# Substitutions in a minibinder against a helix-turn-helix protein

The binder covers a patch of aromatic and aliphatic side chains on the helices of a helix-turn-helix protein from Oscillospiraceae, bordered by an acidic loop.

Target: MSNKISEENERYMQNLLCNIRLLRLEAGLSVKEMANIVGMEESLLLRLEAGEQADEFDSGHIFRYCHYFHVHPNELFGGWPIRRNAPPEP

Starting binder: SLAEEYAQEVVEREPKTAEEFLNATVDVLEENGVIESEEEREETIEELAEDGFEEFLEELEEESEEEREDPIPESAGFLLSFIIRDIIRRKSR

Modelled complex:
């Protein structure tokens, strides 16, 4: 029962939500396009990008962000900007 | 939350490979009653591998060796809590 672990996980969650929004914007993708790529409803992604935590957001979504953007999951949980050598070509 | 506690138990076992992480995860779930049979255990391992968790762990393992960072970053526990929550929800239907 560690309140510190829960506080750190909340920070990671907020970083994750900010990073997926910023990755989408950097890539020039619409919310609809991004939602289709990661396999979620557009309305879910709108809620996530507004900072709302949602039970429907699952680890499969996280992995699809990682695969599409060629980033490691721990980079999504950290602060912006995400360090990458170079984005791979689409 | 319960998923956060189980994820921390896995991290405290200091698994060093993707296989060790997978086994530690299902061990913790079995010890806490989420997994109740060997058949459920094997199914859960296969699900974790298909969800990309094993790939994530292999990438984390490789990154740690190259950067000479601590062996397990704190964020691994966060990802595990997400995954364990999803497993618990699937089992409890």
């Amino acid at each position: 029962m560690s309140n510190k672990i829960s506080e750190e996980n909340e920070r990671y969650m907020q970083n994750l939500l900010c990073n997926i929004r910023l990755l989408r914007l950097e890539a020039g993708l619409s919310v609809k396009e991004m939602a289709n790529i990661v396999g979620m409803e557009e309305s879910l992604l709108l809620r996530l990008e507004a900072g709302e935590q949602a039970d429907e957001f699952d680890s499969g979504h996280i992995f699809r962000y990682c695969h599409y953007f060629h980033v490691h999951p721990n980079e999504l949980f950290g602060g912006w900007p995400i360090r990458r050598n170079a984005p791979p070509e689409p | 939350s319960l998923a956060e506690e189980y994820a921390q138990e896995v991290v405290e076992r200091e698994p060093k490979t993707a296989e060790e992480f997978l086994n530690a995860t299902v061990d913790v779930l079995e010890e806490n009653g989420v997994i109740e049979s060997e058949e459920e255990r094997e199914e859960t391992i296969e699900e974790l591998a298909e969800d990309g968790f094993e790939e994530f762990l292999e990438e984390l393992e490789e990154e740690s060796e190259e950067e000479r960072e601590d062996p397990i970053p704190e964020s691994a526990g966060f990802l595990l809590s997400f995954i364990i929550r999803d497993i618990i929800r699937r089992k409890s239907r």

Structures and outcomes alike are computed, not measured: each effect comes from comparing predicted interfaces. Every step alters the incumbent, the best design so far, and "position" always refers to the binder.

## Step 1: E to W at position 4, E to R at 59, R to F at 89

Binder E4 hydrogen-bonds to target S6 and N9, E59 rests against target H72, and R89 bonds to the backbone of target D55. Is replacing all three bad news for binding?

Prediction: Yes, binding suffers.

W4 touches N9, R59 stays by H72, and F89 has no steady partner. The lost hydrogen bonds may matter, but no substitution is isolated.

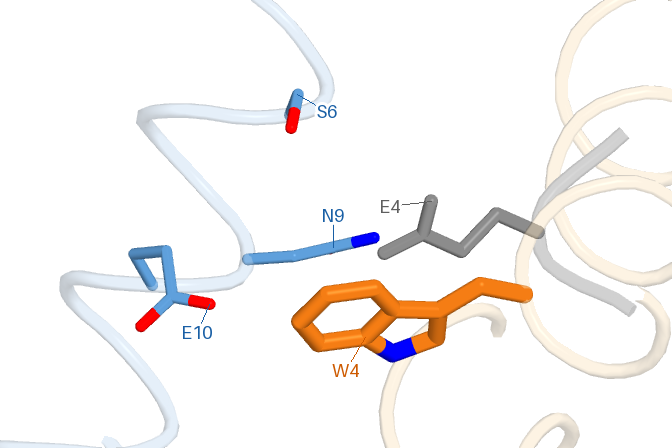
E to W at position 4 near target S6, N9 and E10, with old side chains gray, new ones orange and target residues blue. Throughout, dashed lines are the polar contacts of just the one model drawn; only those that persist from model to model count as bonds in the text.

## Step 2: E to S at position 74, S to K at 75

Binder E74 touches target Y12, close to the like-charged target E8. S75 meets target Y12 and F77. Would these substitutions strengthen the grip?

Prediction: No, binding stays roughly where it was, and the incumbent remains.

S74 hydrogen-bonds to Y12 and K75 also reaches target N74. Binder E4 loses its bond to target S6, perhaps offsetting these gains.

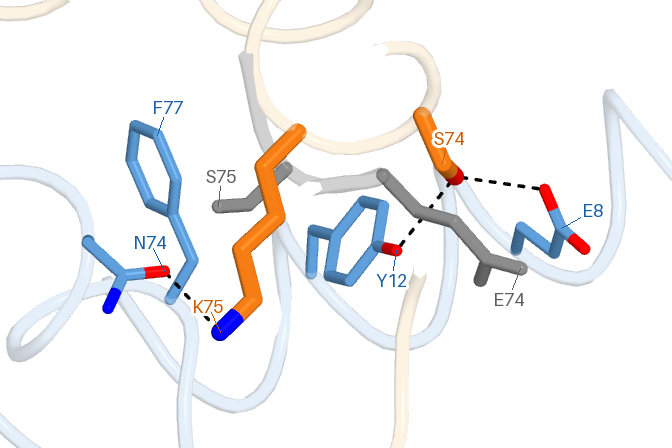
E to S at position 74 and S to K at 75, with target E8, Y12, N74 and F77.

## Step 3: F to Y at position 53, F to H at 78

Binder F53 grazes target F63, while F78 nestles among target N9, Y12, M13 and F77. Does this variant at least equal the incumbent?

Prediction: No, it falls short.

Y53 remains marginal. H78 bonds to the backbone of target I5 but leaves M13 and F77, suggesting that a polar ring suits this greasy site poorly, though position 53 may contribute.

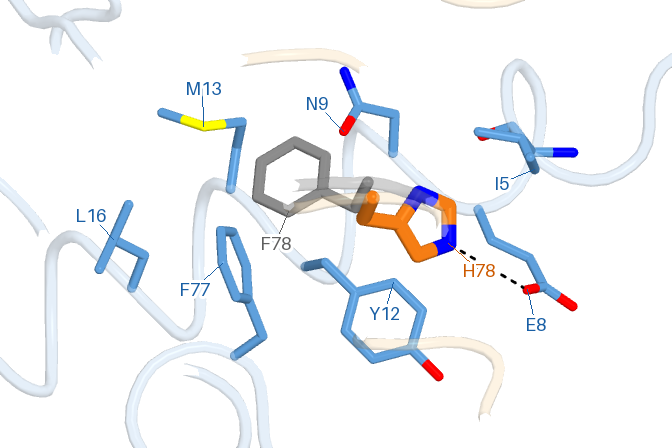
F to H at position 78, with target I5, N9, Y12, M13 and F77.

## Step 4: F to A at position 53, E to M at 55

Binder F53 only brushes target F63, and E55 hydrogen-bonds to target H67. Does this pair hurt binding?

Prediction: No, it is about neutral, and is not kept.

A53 is still peripheral, while M55 lies against target C66 and P73. Nonpolar contact may compensate for the lost bond.

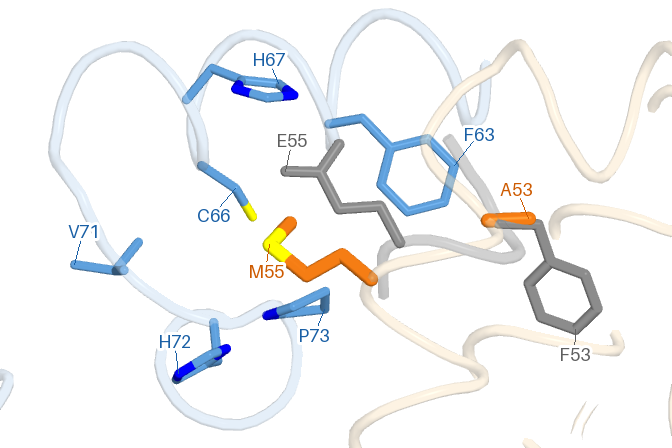
F to A at position 53 and E to M at 55, with target F63, C66, H67 and P73.

## Step 5: F to Y at position 56, E to S at 74, S to K at 75

Binder F56 rests on target F63 and P73. E74, near target E8, and S75 both touch target Y12. Would this trio tighten the hold?

Prediction: Yes, binding strengthens, and this becomes the incumbent.

Y56 contacts target H72 and P73 and hydrogen-bonds to target N74. S74 bonds to E8, K75 spans target Y12, N74 and F77, and binder R89 gains a salt bridge to target D55. Since the other two substitutions were neutral together, tyrosine, with its added hydroxyl, probably makes the difference here.

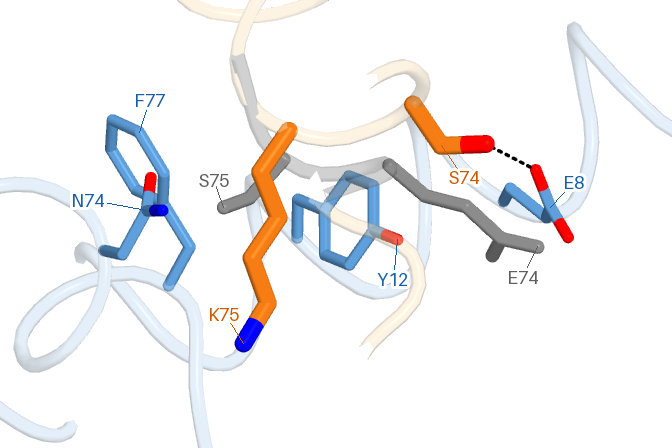
E to S at position 74 and S to K at 75, beside target E8, Y12, N74 and F77.

## Step 6: F to L at position 78

Binder F78 sits among target N9, Y12, M13 and F77. Can leucine keep up with the incumbent?

Prediction: No, it falls far short.

L78 has the same neighbours, although binder contacts with target N9 and H72 lapse elsewhere. Being hydrophobic is apparently insufficient: a broad, flat ring probably fills the site better.

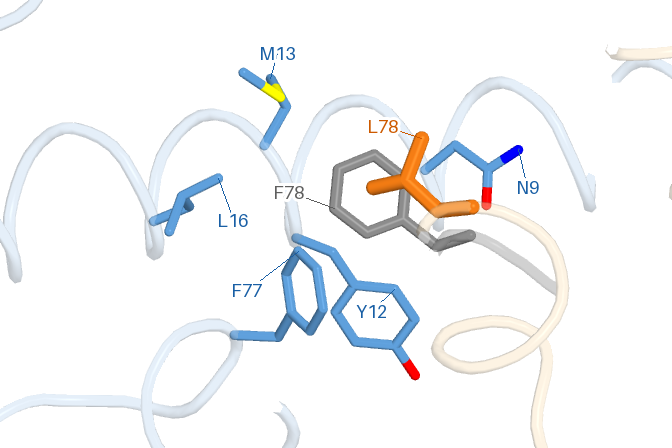
F to L at position 78, with target N9, Y12, M13, L16 and F77.

## Step 7: G to P at position 52, D to S at 86

Binder G52 skims target F63. D86 hydrogen-bonds to target S59 but lies near the like-charged target D58. Is changing both bad news?

Prediction: No, good news: binding rises, and both are carried forward.

P52 settles against F63, S86 has no steady contact, and binder F78 reaches target L16. Added nonpolar contact, relief of repulsion, or both could outweigh the lost bonds.

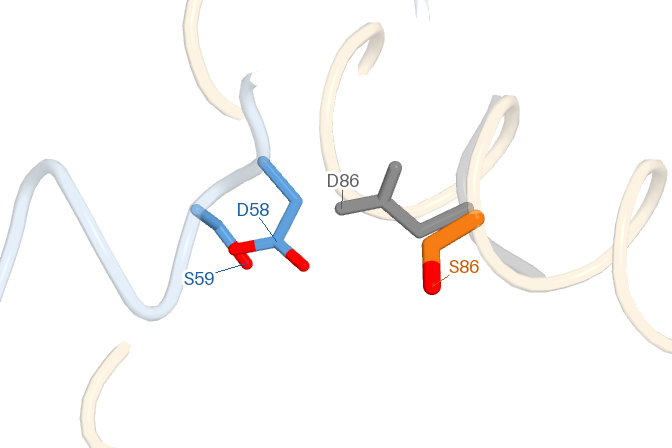
D to S at position 86, with target D58 and S59.

## Step 8: F to Y at position 78, L to V at 79

Binder F78 touches target N9, Y12, M13, L16 and F77, and L79 meets target I62, F63 and F77. Would these substitutions improve the grip?

Prediction: No, they weaken it greatly.

Y78 loses L16 and V79 loses I62. An awkward hydroxyl in greasy surroundings or valine's shorter reach could be responsible.

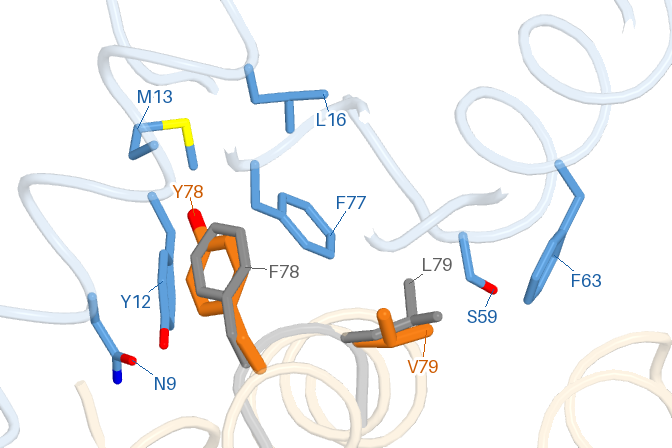
F to Y at position 78 and L to V at 79, with target Y12, M13, L16, F63 and F77.

## Step 9: K to A at position 75

Binder K75 lies along target Y12, N74 and F77. Is the alanine variant at least as good as the incumbent?

Prediction: No, it binds less well.

A75 hardly reaches those residues. Lysine's long carbon chain likely covers aromatic surface that a methyl group cannot.

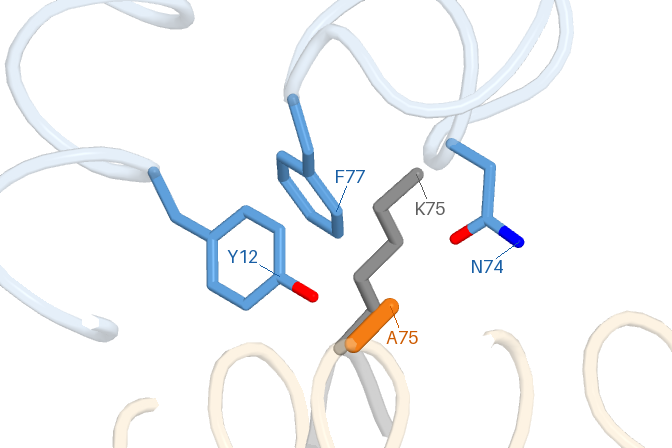
K to A at position 75, with target Y12, N74 and F77.

## Step 10: P to N at position 52

Binder P52 leans on target F63. Is asparagine bad news here?

Prediction: Yes, binding declines.

N52 leaves F63 and only grazes target H67. Proline's nonpolar ring seems the better partner for an aromatic side chain.

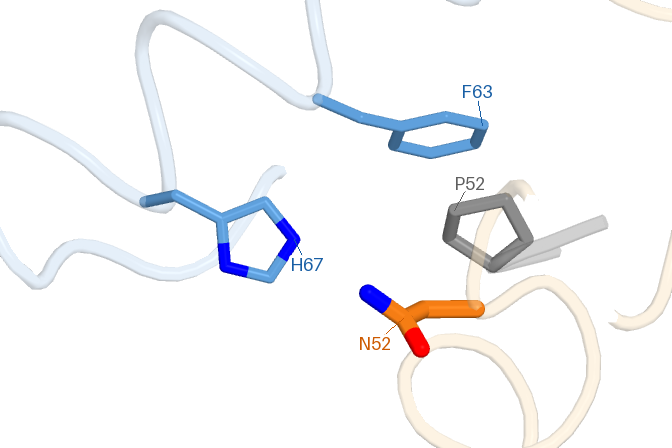
P to N at position 52, with target F63 and H67.

## Step 11: I to F at position 72

Binder I72 sits in a loop, without lasting target contact. Would phenylalanine strengthen binding?

Prediction: Yes, it does, making this the incumbent.

F72 has no steady partner either, and some contacts elsewhere disappear, so the contacts do not explain the gain.

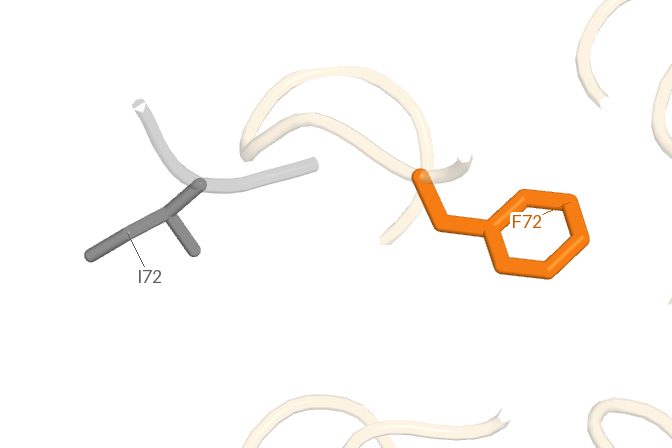
I to F at position 72, with the old binder laid onto the new pose and no target residue close enough to draw.

## Step 12: E to P at position 4, L to I at 22, T to I at 44

Binder E4 hydrogen-bonds to target N9, while L22 and T44 make no steady target contact. Does this variant match or beat the incumbent?

Prediction: No, it falls below it.

None of the new residues holds the target. Proline forfeits the bond and may disturb the first helix, though the isoleucines could also affect the fold.

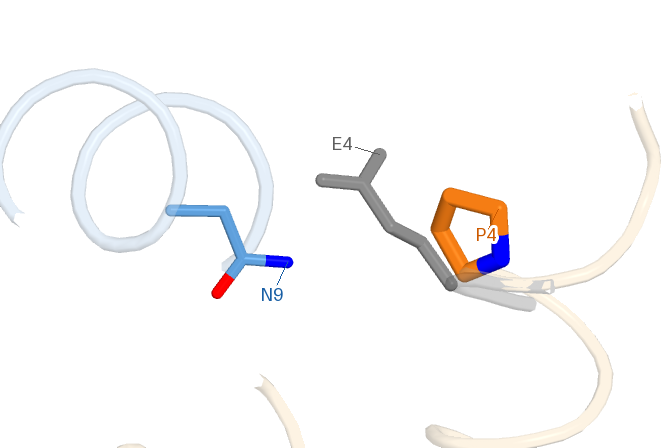
E to P at position 4, with target N9.

## Step 13: F to M at position 78, R to V at 89

Binder F78 meets target N9, Y12, M13 and F77, and R89 touches target D55. Do these substitutions harm binding?

Prediction: Yes, severely.

M78 keeps those neighbours, while V89 loses D55. Flexible methionine may imitate the ring poorly, and removing a positive charge by the acidic loop may add to the cost.

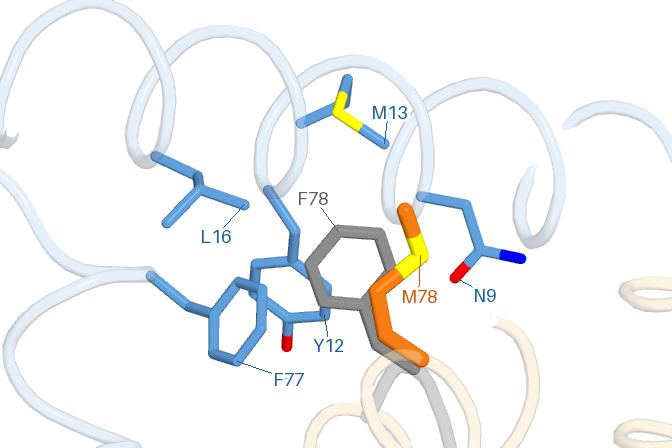
F to M at position 78, with target N9, Y12, M13, L16 and F77.

## Step 14: Q to I at position 8, S to R at 74, F to Q at 78

Binder Q8 touches target I5, S74 hydrogen-bonds to target E8 and Y12, and F78 occupies its site by target M13. Would the grip get stronger?

Prediction: No, it becomes much weaker.

I8 retains I5 and R74 forms a salt bridge with E8, but Q78 loses M13. Given the leucine result, losing the ring is the likeliest cause, though it is not isolated here.

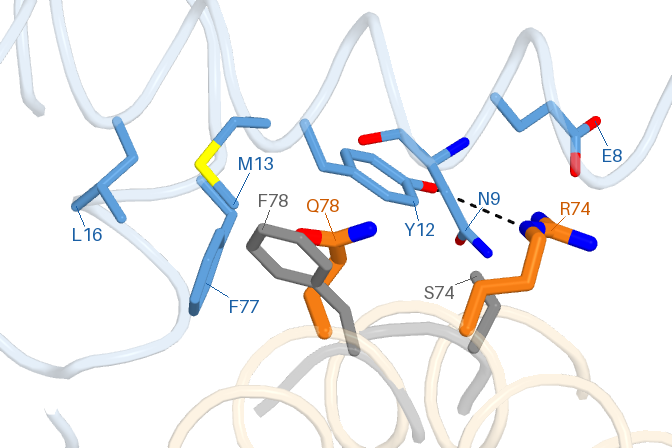
S to R at position 74 and F to Q at 78, with target E8, N9, Y12, M13 and F77.

## Step 15: S to V at position 74, K to N at 75

Binder S74 bonds to target E8 and Y12. K75 covers target Y12 and F77 and bonds to target N74's backbone. Does the variant meet the incumbent's standard?

Prediction: No, it misses by a wide margin.

V74 cannot make serine's hydrogen bonds and scarcely touches either partner. N75 still bonds to N74 and contacts both rings, but is shorter. Either change may contribute.

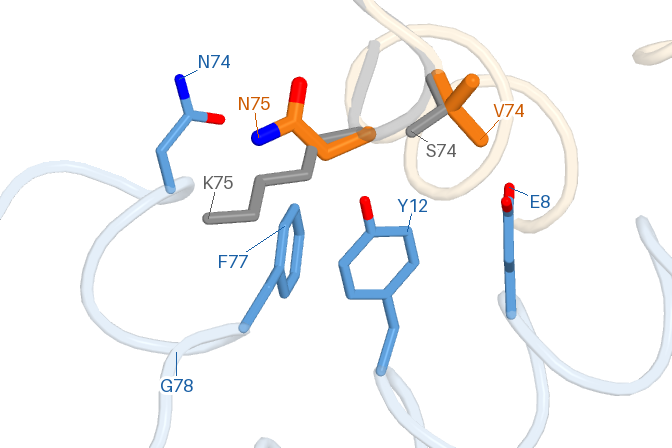
S to V at position 74 and K to N at 75, with target E8, Y12, N74 and F77.

## Step 16: E to I at position 30, S to A at 81

Neither binder E30 nor S81 steadily touches the target. Is replacing them bad news?

Prediction: Yes, binding drops.

The replacements make no steady contact either, leaving the decline unexplained by the interface.

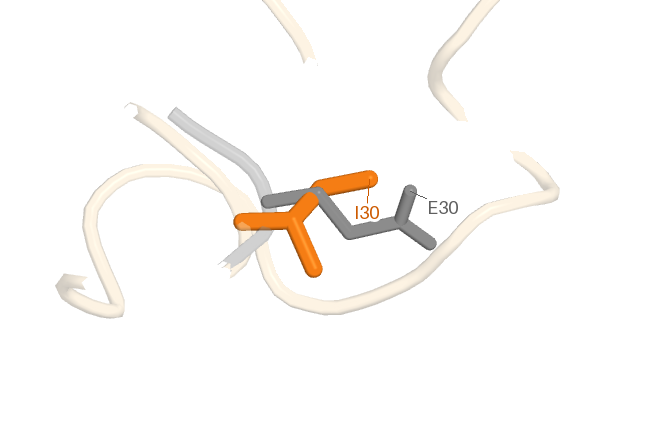
E to I at position 30, with no target residue close enough to draw.

## The overall best design

The step 11 design carries P52, Y56, F72, S74, K75 and S86. Its modelled interface is confident, and its predicted binding is far better than the starting binder's.

Final binder: SLAEEYAQEVVEREPKTAEEFLNATVDVLEENGVIESEEEREETIEELAEDPFEEYLEELEEESEEEREDPFPSKAGFLLSFIIRSIIRRKSR

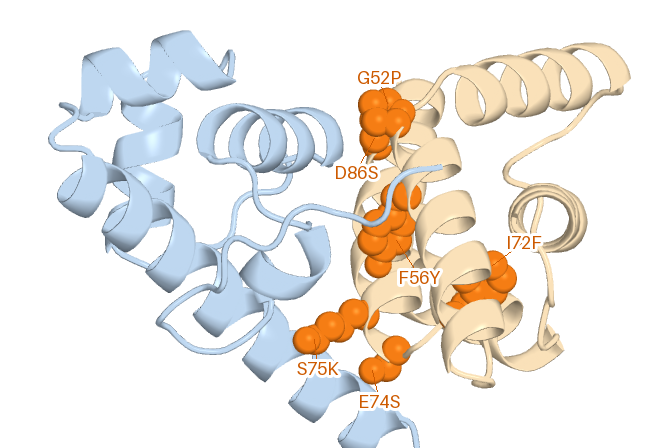
The final complex, with target pale blue, binder pale orange and side chains that differ from the start as orange spheres.

## What this target wants

The predictions favor a hydrophobic core on the binder's fifth helix: phenylalanine at position 78 against target Y12, M13 and F77, leucine at 79 against target I62 and F63, and phenylalanine at 82, never varied, by target M13, L16 and F57.

Around it, they favor proline at 52 against target F63, tyrosine at 56 bonding to target N74, a small hydrogen-bonding side chain at 74 and a long one at 75. Binder E4 bonds to target N9, while R85 and R89 complement target D55. Phenylalanine at 72 helps for unclear reasons.

They argue against replacing the ring at 78, shortening 75 or putting asparagine at 52. More tentatively, they discourage acidic side chains facing target E8 and D58.